Biochemist: What surface does this antibody Fv cover on its target, an HNHc domain containing protein?

The target sequence is: MRKREKEYLSKVADIGCIICYRLGYAGTPAEIHHIRGLGLGMGVRNSHDNVIPLCPEHHRGTSAGYHGMGRKAWEKKHETTEQQLLEQVKEMLNDEEIESS

The starting Fv is: VH: QVQLLESGGKLVKPGGSLRLSCAASGFTFDFYFLIWIRQAPGKGLEWISYISVDENNIIYADSLMGRFTISRDNAKNSLYLQMNSLRTEDTAVYYCARKRFSAVPSGFNYRIFVHWGQGTLVTVSS VL: DIVMTQSPLSLPVTPGEPASISCRSSQSLLSSNGSNRVEWYLQKPGQSPQLLIYLGSRRASGVPDRFSGSGSGTDFTLKISRVEAEDAGVYYCMQNLQYPHTFGGGTKVEIK

The predicted pose of the binder on its target:
Amino acid sequence: MRKREKEYLSKVADIGCIICYRLGYAGTPAEIHHIRGLGLGMGVRNSHDNVIPLCPEHHRGTSAGYHGMGRKAWEKKHETTEQQLLEQVKEMLNDEEIESS
Amino acid sequence: QVQLLESGGKLVKPGGSLRLSCAASGFTFDFYFLIWIRQAPGKGLEWISYISVDENNIIYADSLMGRFTISRDNAKNSLYLQMNSLRTEDTAVYYCARKRFSAVPSGFNYRIFVHWGQGTLVTVSS
Amino acid sequence: DIVMTQSPLSLPVTPGEPASISCRSSQSLLSSNGSNRVEWYLQKPGQSPQLLIYLGSRRASGVPDRFSGSGSGTDFTLKISRVEAEDAGVYYCMQNLQYPHTFGGGTKVEIK
């Protein structure tokens, strides 16, 4: 994995849990979740940038977590989609990149 | 480009009501916390309220004593502040603001007030 | 609520000279991961506030390096190494460790 790709994952993790953010709680420590619902065609490599940050509860927990509930139930519970959350993460990081330049 | 434009400030009598609006453009409105901040003439800044993206987490400064209601309409890209039982000490310029996360290497997110509106003046006077 | 106390209230400065503004909090602003949750803002006459410093010591994008922040825990300082005419305005510290986020009372920097 390239150095630039590792730096991107660190920036994503530093956002904190994106579900907690949407609930009004910023700064919840997060792990990297590789999203699965993009519908990429055969032969298209999934980008290393298709990641969102989730805390352990929202990533792996039984009552509120992606892996505990499965994608469809999780998206229904949180009233959003993996794709919408990915778009949110990318926009939030673009704000920082504009400021940094 | 990110723009926030407050409106609705005017002269009202004590005990009156007023609704402020903040029109947003240049960003995906549904992705961000939105905040009201005020500044009384010749005084410092006072954070007064915020509303979460999903509208389910709302916090007010204790000084408001339940008299104000923040709301948002994500379909109209608009933030609102309903002010009731107005008092002379509510006289201020009211700003809406959007925070940005700064992703810093220490493994936590960080909120920065990056985009502020121009403000709208509310005057409460008999 | 966390009280933020700034000093001085007014700071007249000759162009080219340094300036120093103090901010003291009623409780530690050091988060569990070692970050100081304090920001500094400048409000120029007739303008909305603009961010200068975040996390106690990091300059926001586009802020000249003559601005620096320091301190830890409860005591924080903003320094301007060589004040310029455009630095006039009211400076505020703000804590974002806990809600409600609270501001200091402001320090008016005047250019003599």

Structural biologist: It covers a patch of helices and adjoining loops, with both charged and nonpolar side chains. Every structure and outcome here is a computed prediction, plausible but unconfirmed by measurement. HC and LC mark the binder's heavy and light chain residues, numbered sequentially along each chain.

Biochemist: What do HC V104M and N109L do in CDR-H3?

Structural biologist: The pair scores below the starting design, which remains the running best. Neither design settles into a reliable pose, so contacts cannot explain the difference.

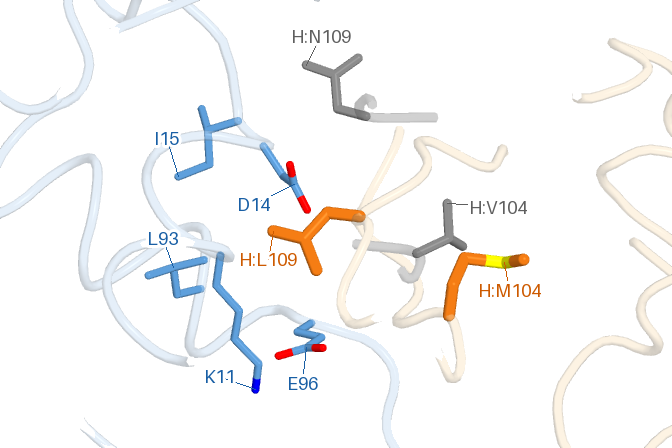
HC V104M and N109L are shown with old side chains in gray, new ones in orange, and target K11, D14, I15, L93 and E96 in blue. These views use one predicted model apiece and draw its polar contacts as dashes; the text goes by what most predictions agree on, which may be fewer bonds.

Biochemist: And HC A103I, in the same loop?

Structural biologist: Predicted affinity is higher, and this becomes the running best. A credible pose emerges, with the isoleucine against target E96. Its larger, branched side chain may cover the nonpolar stem of that glutamate better than alanine can.

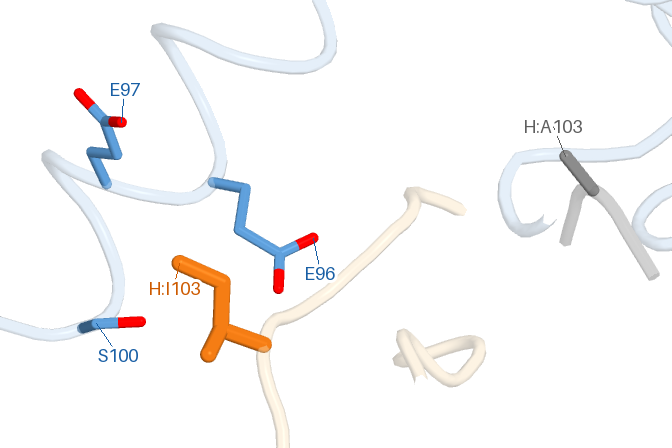
HC A103I is shown with target E96, E97 and S100.

Biochemist: What about HC Y110Q, further along CDR-H3?

Structural biologist: It is expected to hurt, so the tyrosine stays. That residue hydrogen-bonds to target K11, lies against K11, D14 and E96, and bonds to D14 through its backbone. With glutamine the pose becomes uncertain, perhaps because a smaller side chain cannot fill the same space.

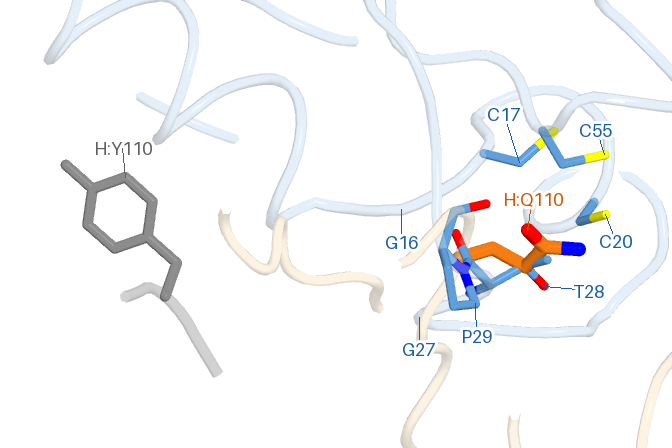
HC Y110Q appears with target residues including C17, C20, T28 and P29.

Biochemist: How does HC N56K fare in CDR-H2?

Structural biologist: It is predicted to bind better and is carried forward. Asparagine hydrogen-bonds to target E79, while lysine bonds to that residue's backbone. A positive charge plausibly suits this acidic spot, and a close approach between the negative HC D54 and target E79 disappears. Elsewhere, HC T28 trades target E91 for a backbone hydrogen bond to D95, the HC F33 backbone bonds to target Y21, and HC R100 meets target E97.

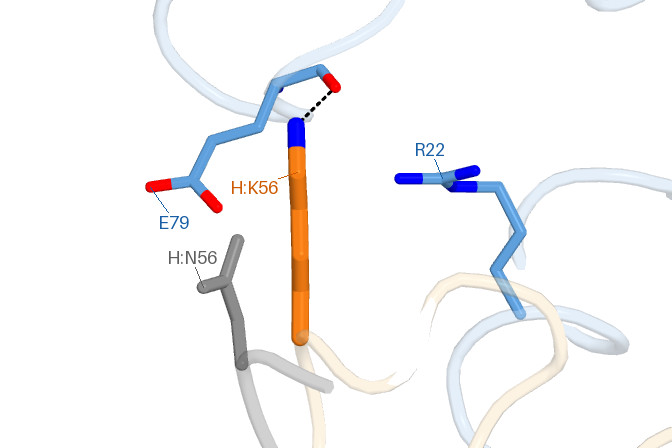
HC N56K is shown with target R22 and E79.

Biochemist: What happens with LC Y99L in CDR-L3?

Structural biologist: Predicted affinity is far lower, and the mutation is dropped. The tyrosine rests on target Y25 and hydrogen-bonds to the backbone of L23. Leucine has neither the ring nor the hydroxyl, which may be why no dependable pose remains.

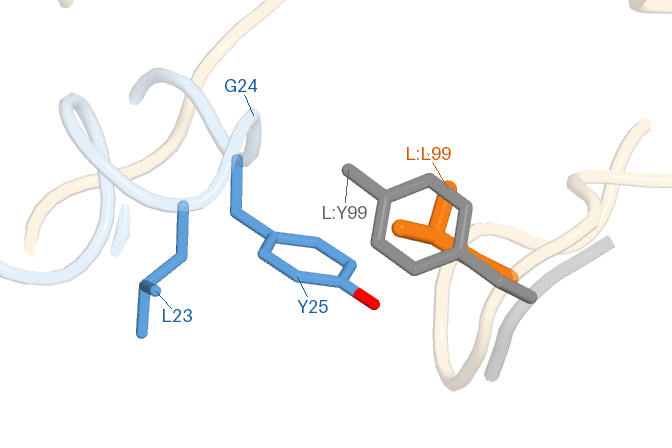
LC Y99L is shown with target L23, G24 and Y25.

Biochemist: And HC F101K with I112H, back in CDR-H3?

Structural biologist: That variant scores far below the running best and is set aside. HC F101 sits against target I15 and M92, and HC I112 against target A26 and G27. Charged or polar replacements probably suit these nonpolar surfaces poorly, and the pose becomes unreliable, though neither mutation can be blamed separately.

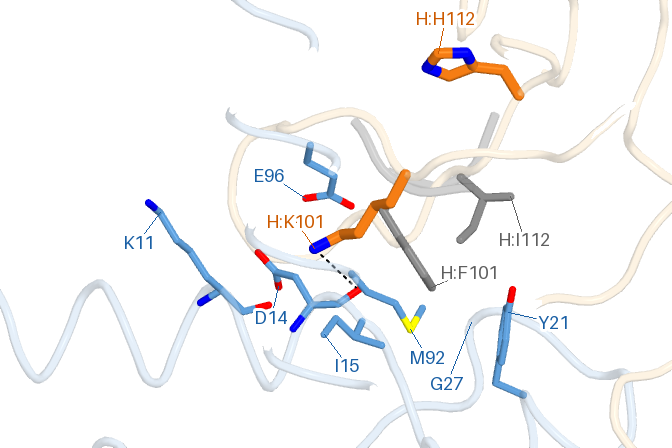
HC F101K and I112H appear with target residues including I15, Y21, G27 and M92.

Biochemist: What about HC R100K with S102R in that loop?

Structural biologist: Together they are predicted to bind worse, so neither is kept. HC R100 forms a salt bridge with target E97. Lysine lacks that bridge, although it touches E96 and E97 and bonds to the E96 backbone. The new HC R102 reaches target E97, where serine has no stable contact. The pose also shifts: HC T28 moves from target D95 to E91, and HC Y50 loses target R22 and L23. Those losses may outweigh the gains.

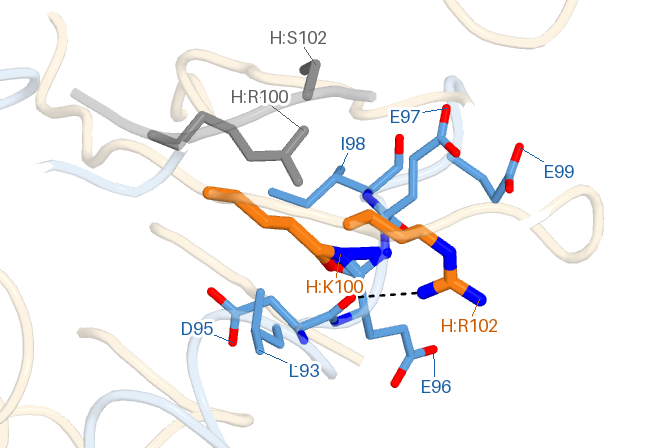
HC R100K and S102R appear with target residues including E96, E97 and E99.

Biochemist: What does HC V53P do in CDR-H2?

Structural biologist: It is predicted to be very damaging here, and valine stays. Valine only grazes target Y21 and Q88, so lost contacts hardly explain why the pose becomes uncertain. Proline may restrict the loop in a way this particular sequence accommodates poorly.

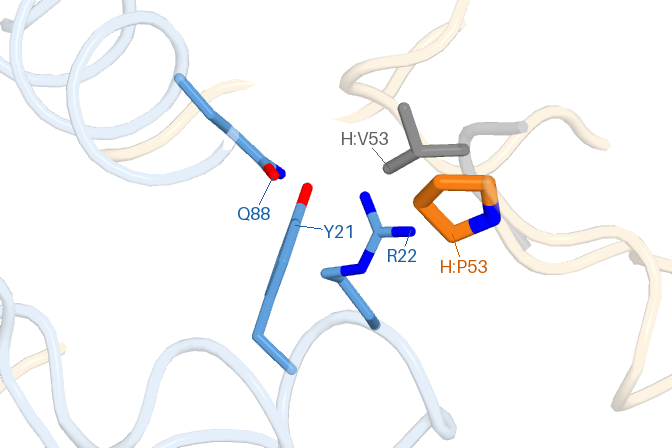
HC V53P is shown with target Y21, R22 and Q88.

Biochemist: How about LC N96I and Q98W in CDR-L3?

Structural biologist: This variant is predicted to bind much worse and is discarded. LC N96 lies against target Y25, which LC Q98 just brushes. The variant has no trustworthy pose; bulkier, more hydrophobic residues may crowd that tyrosine, but their separate effects are unknown.

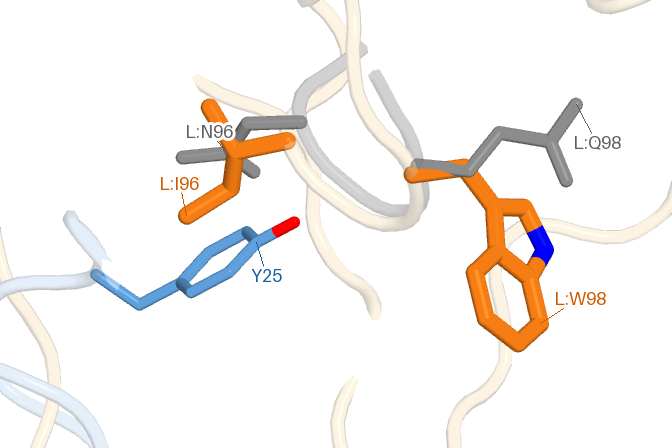
LC N96I and Q98W are shown with target Y25.

Biochemist: And HC D54T in CDR-H2 with HC Y110R in CDR-H3?

Structural biologist: The pair scores above the running best and replaces it. Local contacts do not explain this. Threonine gives up the aspartate's salt bridge with target R22, and arginine holds no steady contact at this stage, whereas tyrosine touches target K11 and D14. The benefit may lie elsewhere: HC V2 meets target E99, HC R98 forms a salt bridge with it, and HC Y32 settles on target Y21, although HC R100 loses target E97.

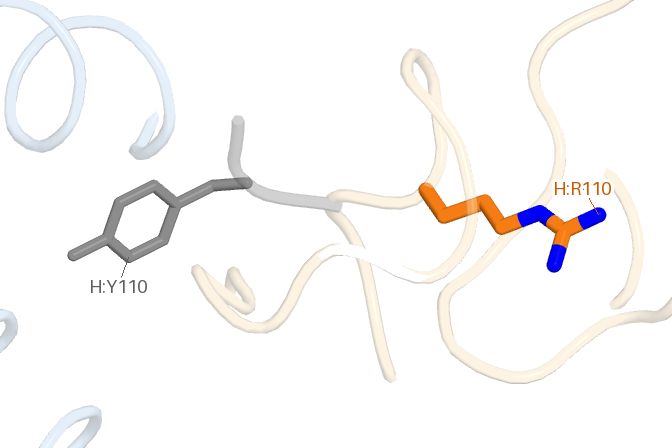
HC Y110R is shown, with no target residue near enough to be drawn.

Biochemist: What does HC K56A do in CDR-H2?

Structural biologist: It is expected to hurt badly, so lysine is retained. By now the lysine only skims target E79, yet alanine leaves the pose undefined. So light a contact does not explain that, though longer-range charge attraction might contribute.

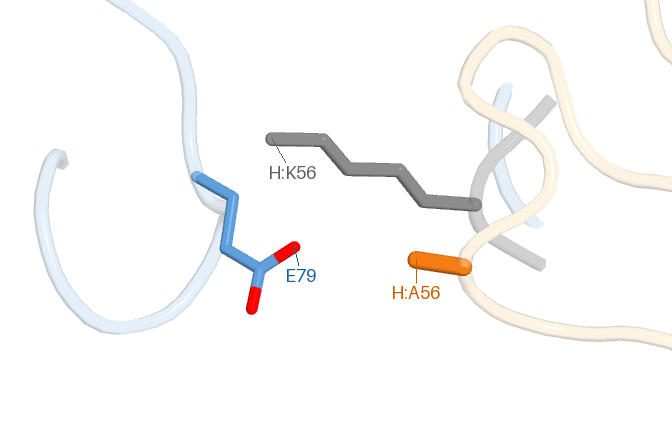
HC K56A is shown with target E79.

Biochemist: What about HC F31K in CDR-H1, combined with HC V53P?

Structural biologist: Predicted affinity is higher, and both are carried forward. Lysine keeps the phenylalanine's contacts with target Q88 and E91, including the backbone hydrogen bond to Q88, and its charge may complement E91. Proline lightly touches target R22 and Q88, while HC K56 regains its bond to the target E79 backbone. Proline's effect seems to depend on context, but since HC positions 54 and 110 also differ from its earlier setting, HC F31K cannot take sole credit.

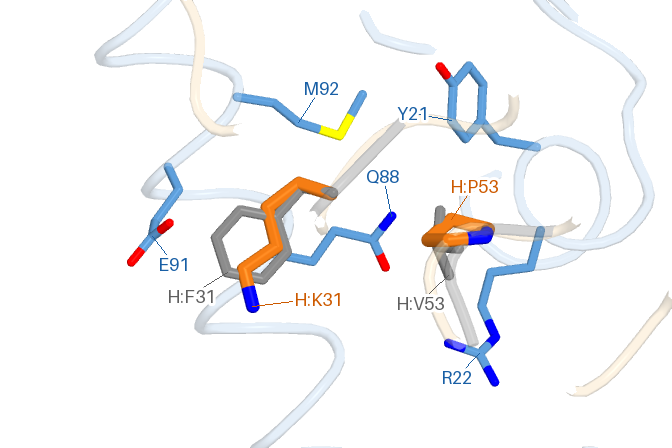
HC F31K and V53P appear with target Y21, R22, Q88, E91 and M92.

Biochemist: And HC F33E in CDR-H1?

Structural biologist: It scores far below the running best and is not kept. The phenylalanine nestles against target Y21, G24 and A26, and its backbone bonds to Y21. Glutamate yields no reliable pose, probably because it puts a charge on a largely nonpolar patch.

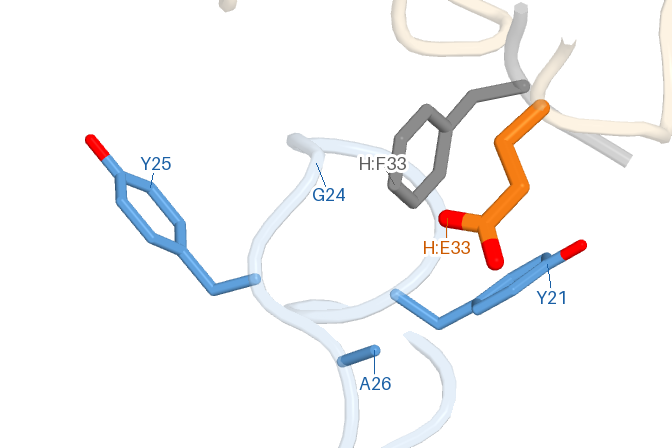
HC F33E is shown with target Y21, G24, Y25 and A26.

Biochemist: What about HC F33P there, with HC T54S in CDR-H2?

Structural biologist: Predicted affinity is much lower, leaving the running best unchanged. Proline still touches target Y21 but loses G24 and A26, along with the backbone hydrogen bond, which it has no amide hydrogen to donate. Serine, like threonine, only grazes target R22. HC F101 also loses target L93, and HC R110 loses a salt bridge it has by now formed with target D14. Proline is the likelier cause, though it is not isolated.

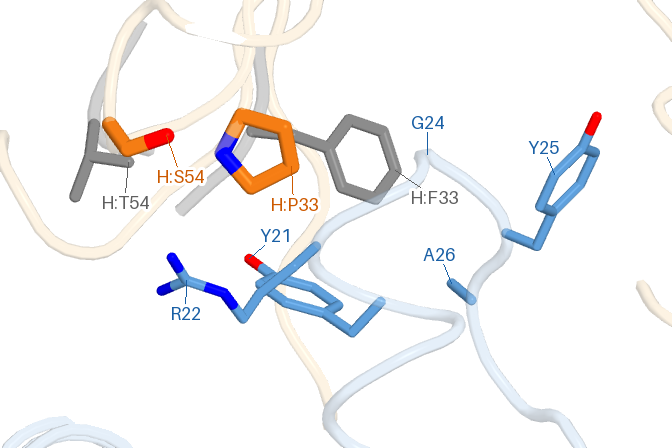
HC F33P and T54S appear with target Y21, R22, G24, Y25 and A26.

Biochemist: How do HC N57R in CDR-H2 and HC S102R in CDR-H3 fare?

Structural biologist: They are predicted to be advantageous together, and both join the running best. HC R57 rests against target L23, which asparagine only brushes, perhaps thanks to its longer side chain. HC R102 makes just glancing contact with target E96 and S100. Meanwhile, HC R110 switches its salt bridge from target D14 to E96, as HC R100 loses its bridge to E96 and HC I103 its packing there. HC S102R occurs in both a losing and a winning pair, so its own effect is unresolved.

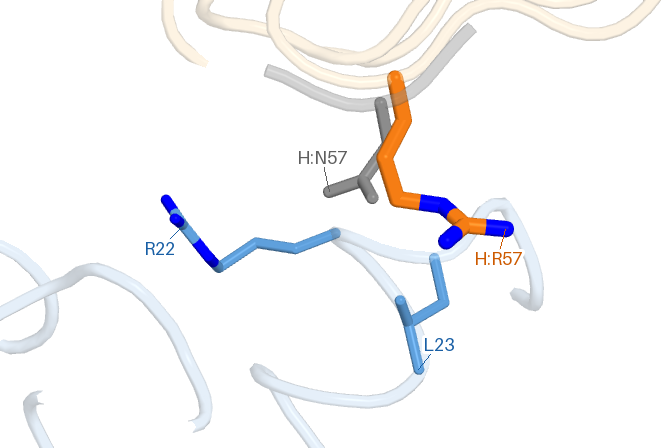
HC N57R is shown with target R22 and L23.

Biochemist: Which design is best overall?

Structural biologist: That one, carrying HC F31K, V53P, D54T, N56K, N57R, S102R, A103I and Y110R with an unchanged LC. It is predicted to bind far better than the start, with a confidently modelled interface.

Its sequence is: VH: QVQLLESGGKLVKPGGSLRLSCAASGFTFDKYFLIWIRQAPGKGLEWISYISPTEKRIIYADSLMGRFTISRDNAKNSLYLQMNSLRTEDTAVYYCARKRFRIVPSGFNRRIFVHWGQGTLVTVSS VL: DIVMTQSPLSLPVTPGEPASISCRSSQSLLSSNGSNRVEWYLQKPGQSPQLLIYLGSRRASGVPDRFSGSGSGTDFTLKISRVEAEDAGVYYCMQNLQYPHTFGGGTKVEIK

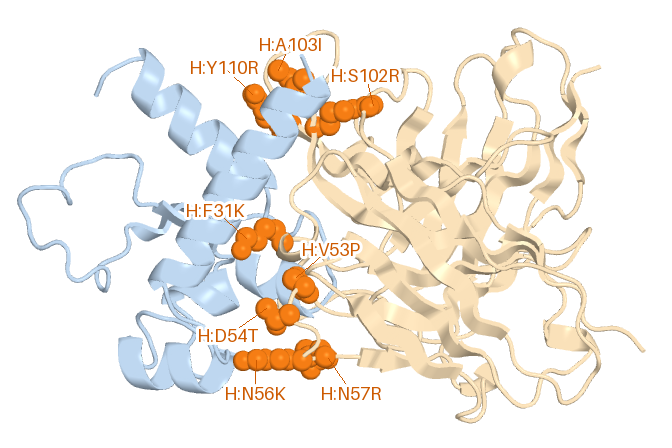
The whole final complex is shown with the target in pale blue, the binder in pale orange, and side chains that differ from the start as orange spheres.

Biochemist: So what does this target want from a binder?

Structural biologist: The predictions favor aromatic and nonpolar side chains at the core: HC F33 on target Y21, G24 and A26, HC F101 on target I15, M92 and L93, and HC I112 on target A26 and G27. Tyrosines at LC 99 and HC 50 combine packing with hydrogen bonds to the target backbone at L23 and R22, respectively.

Around that core, they favor positive side chains facing acidic ones: HC R98 and R100 at target E99, HC R110 at target E96, and HC K31 near target E91. Isoleucine at HC 103 and lysine at HC 56 are each supported by a single mutation, while the other gains come in pairs.

They disfavor adding charge to the nonpolar core, removing the rings at HC 33 or LC 99, trimming HC 56 to alanine, placing glutamine at HC 110, and enlarging LC 96 and 98 together beside target Y25. Proline at HC 53 is favored only alongside other changes.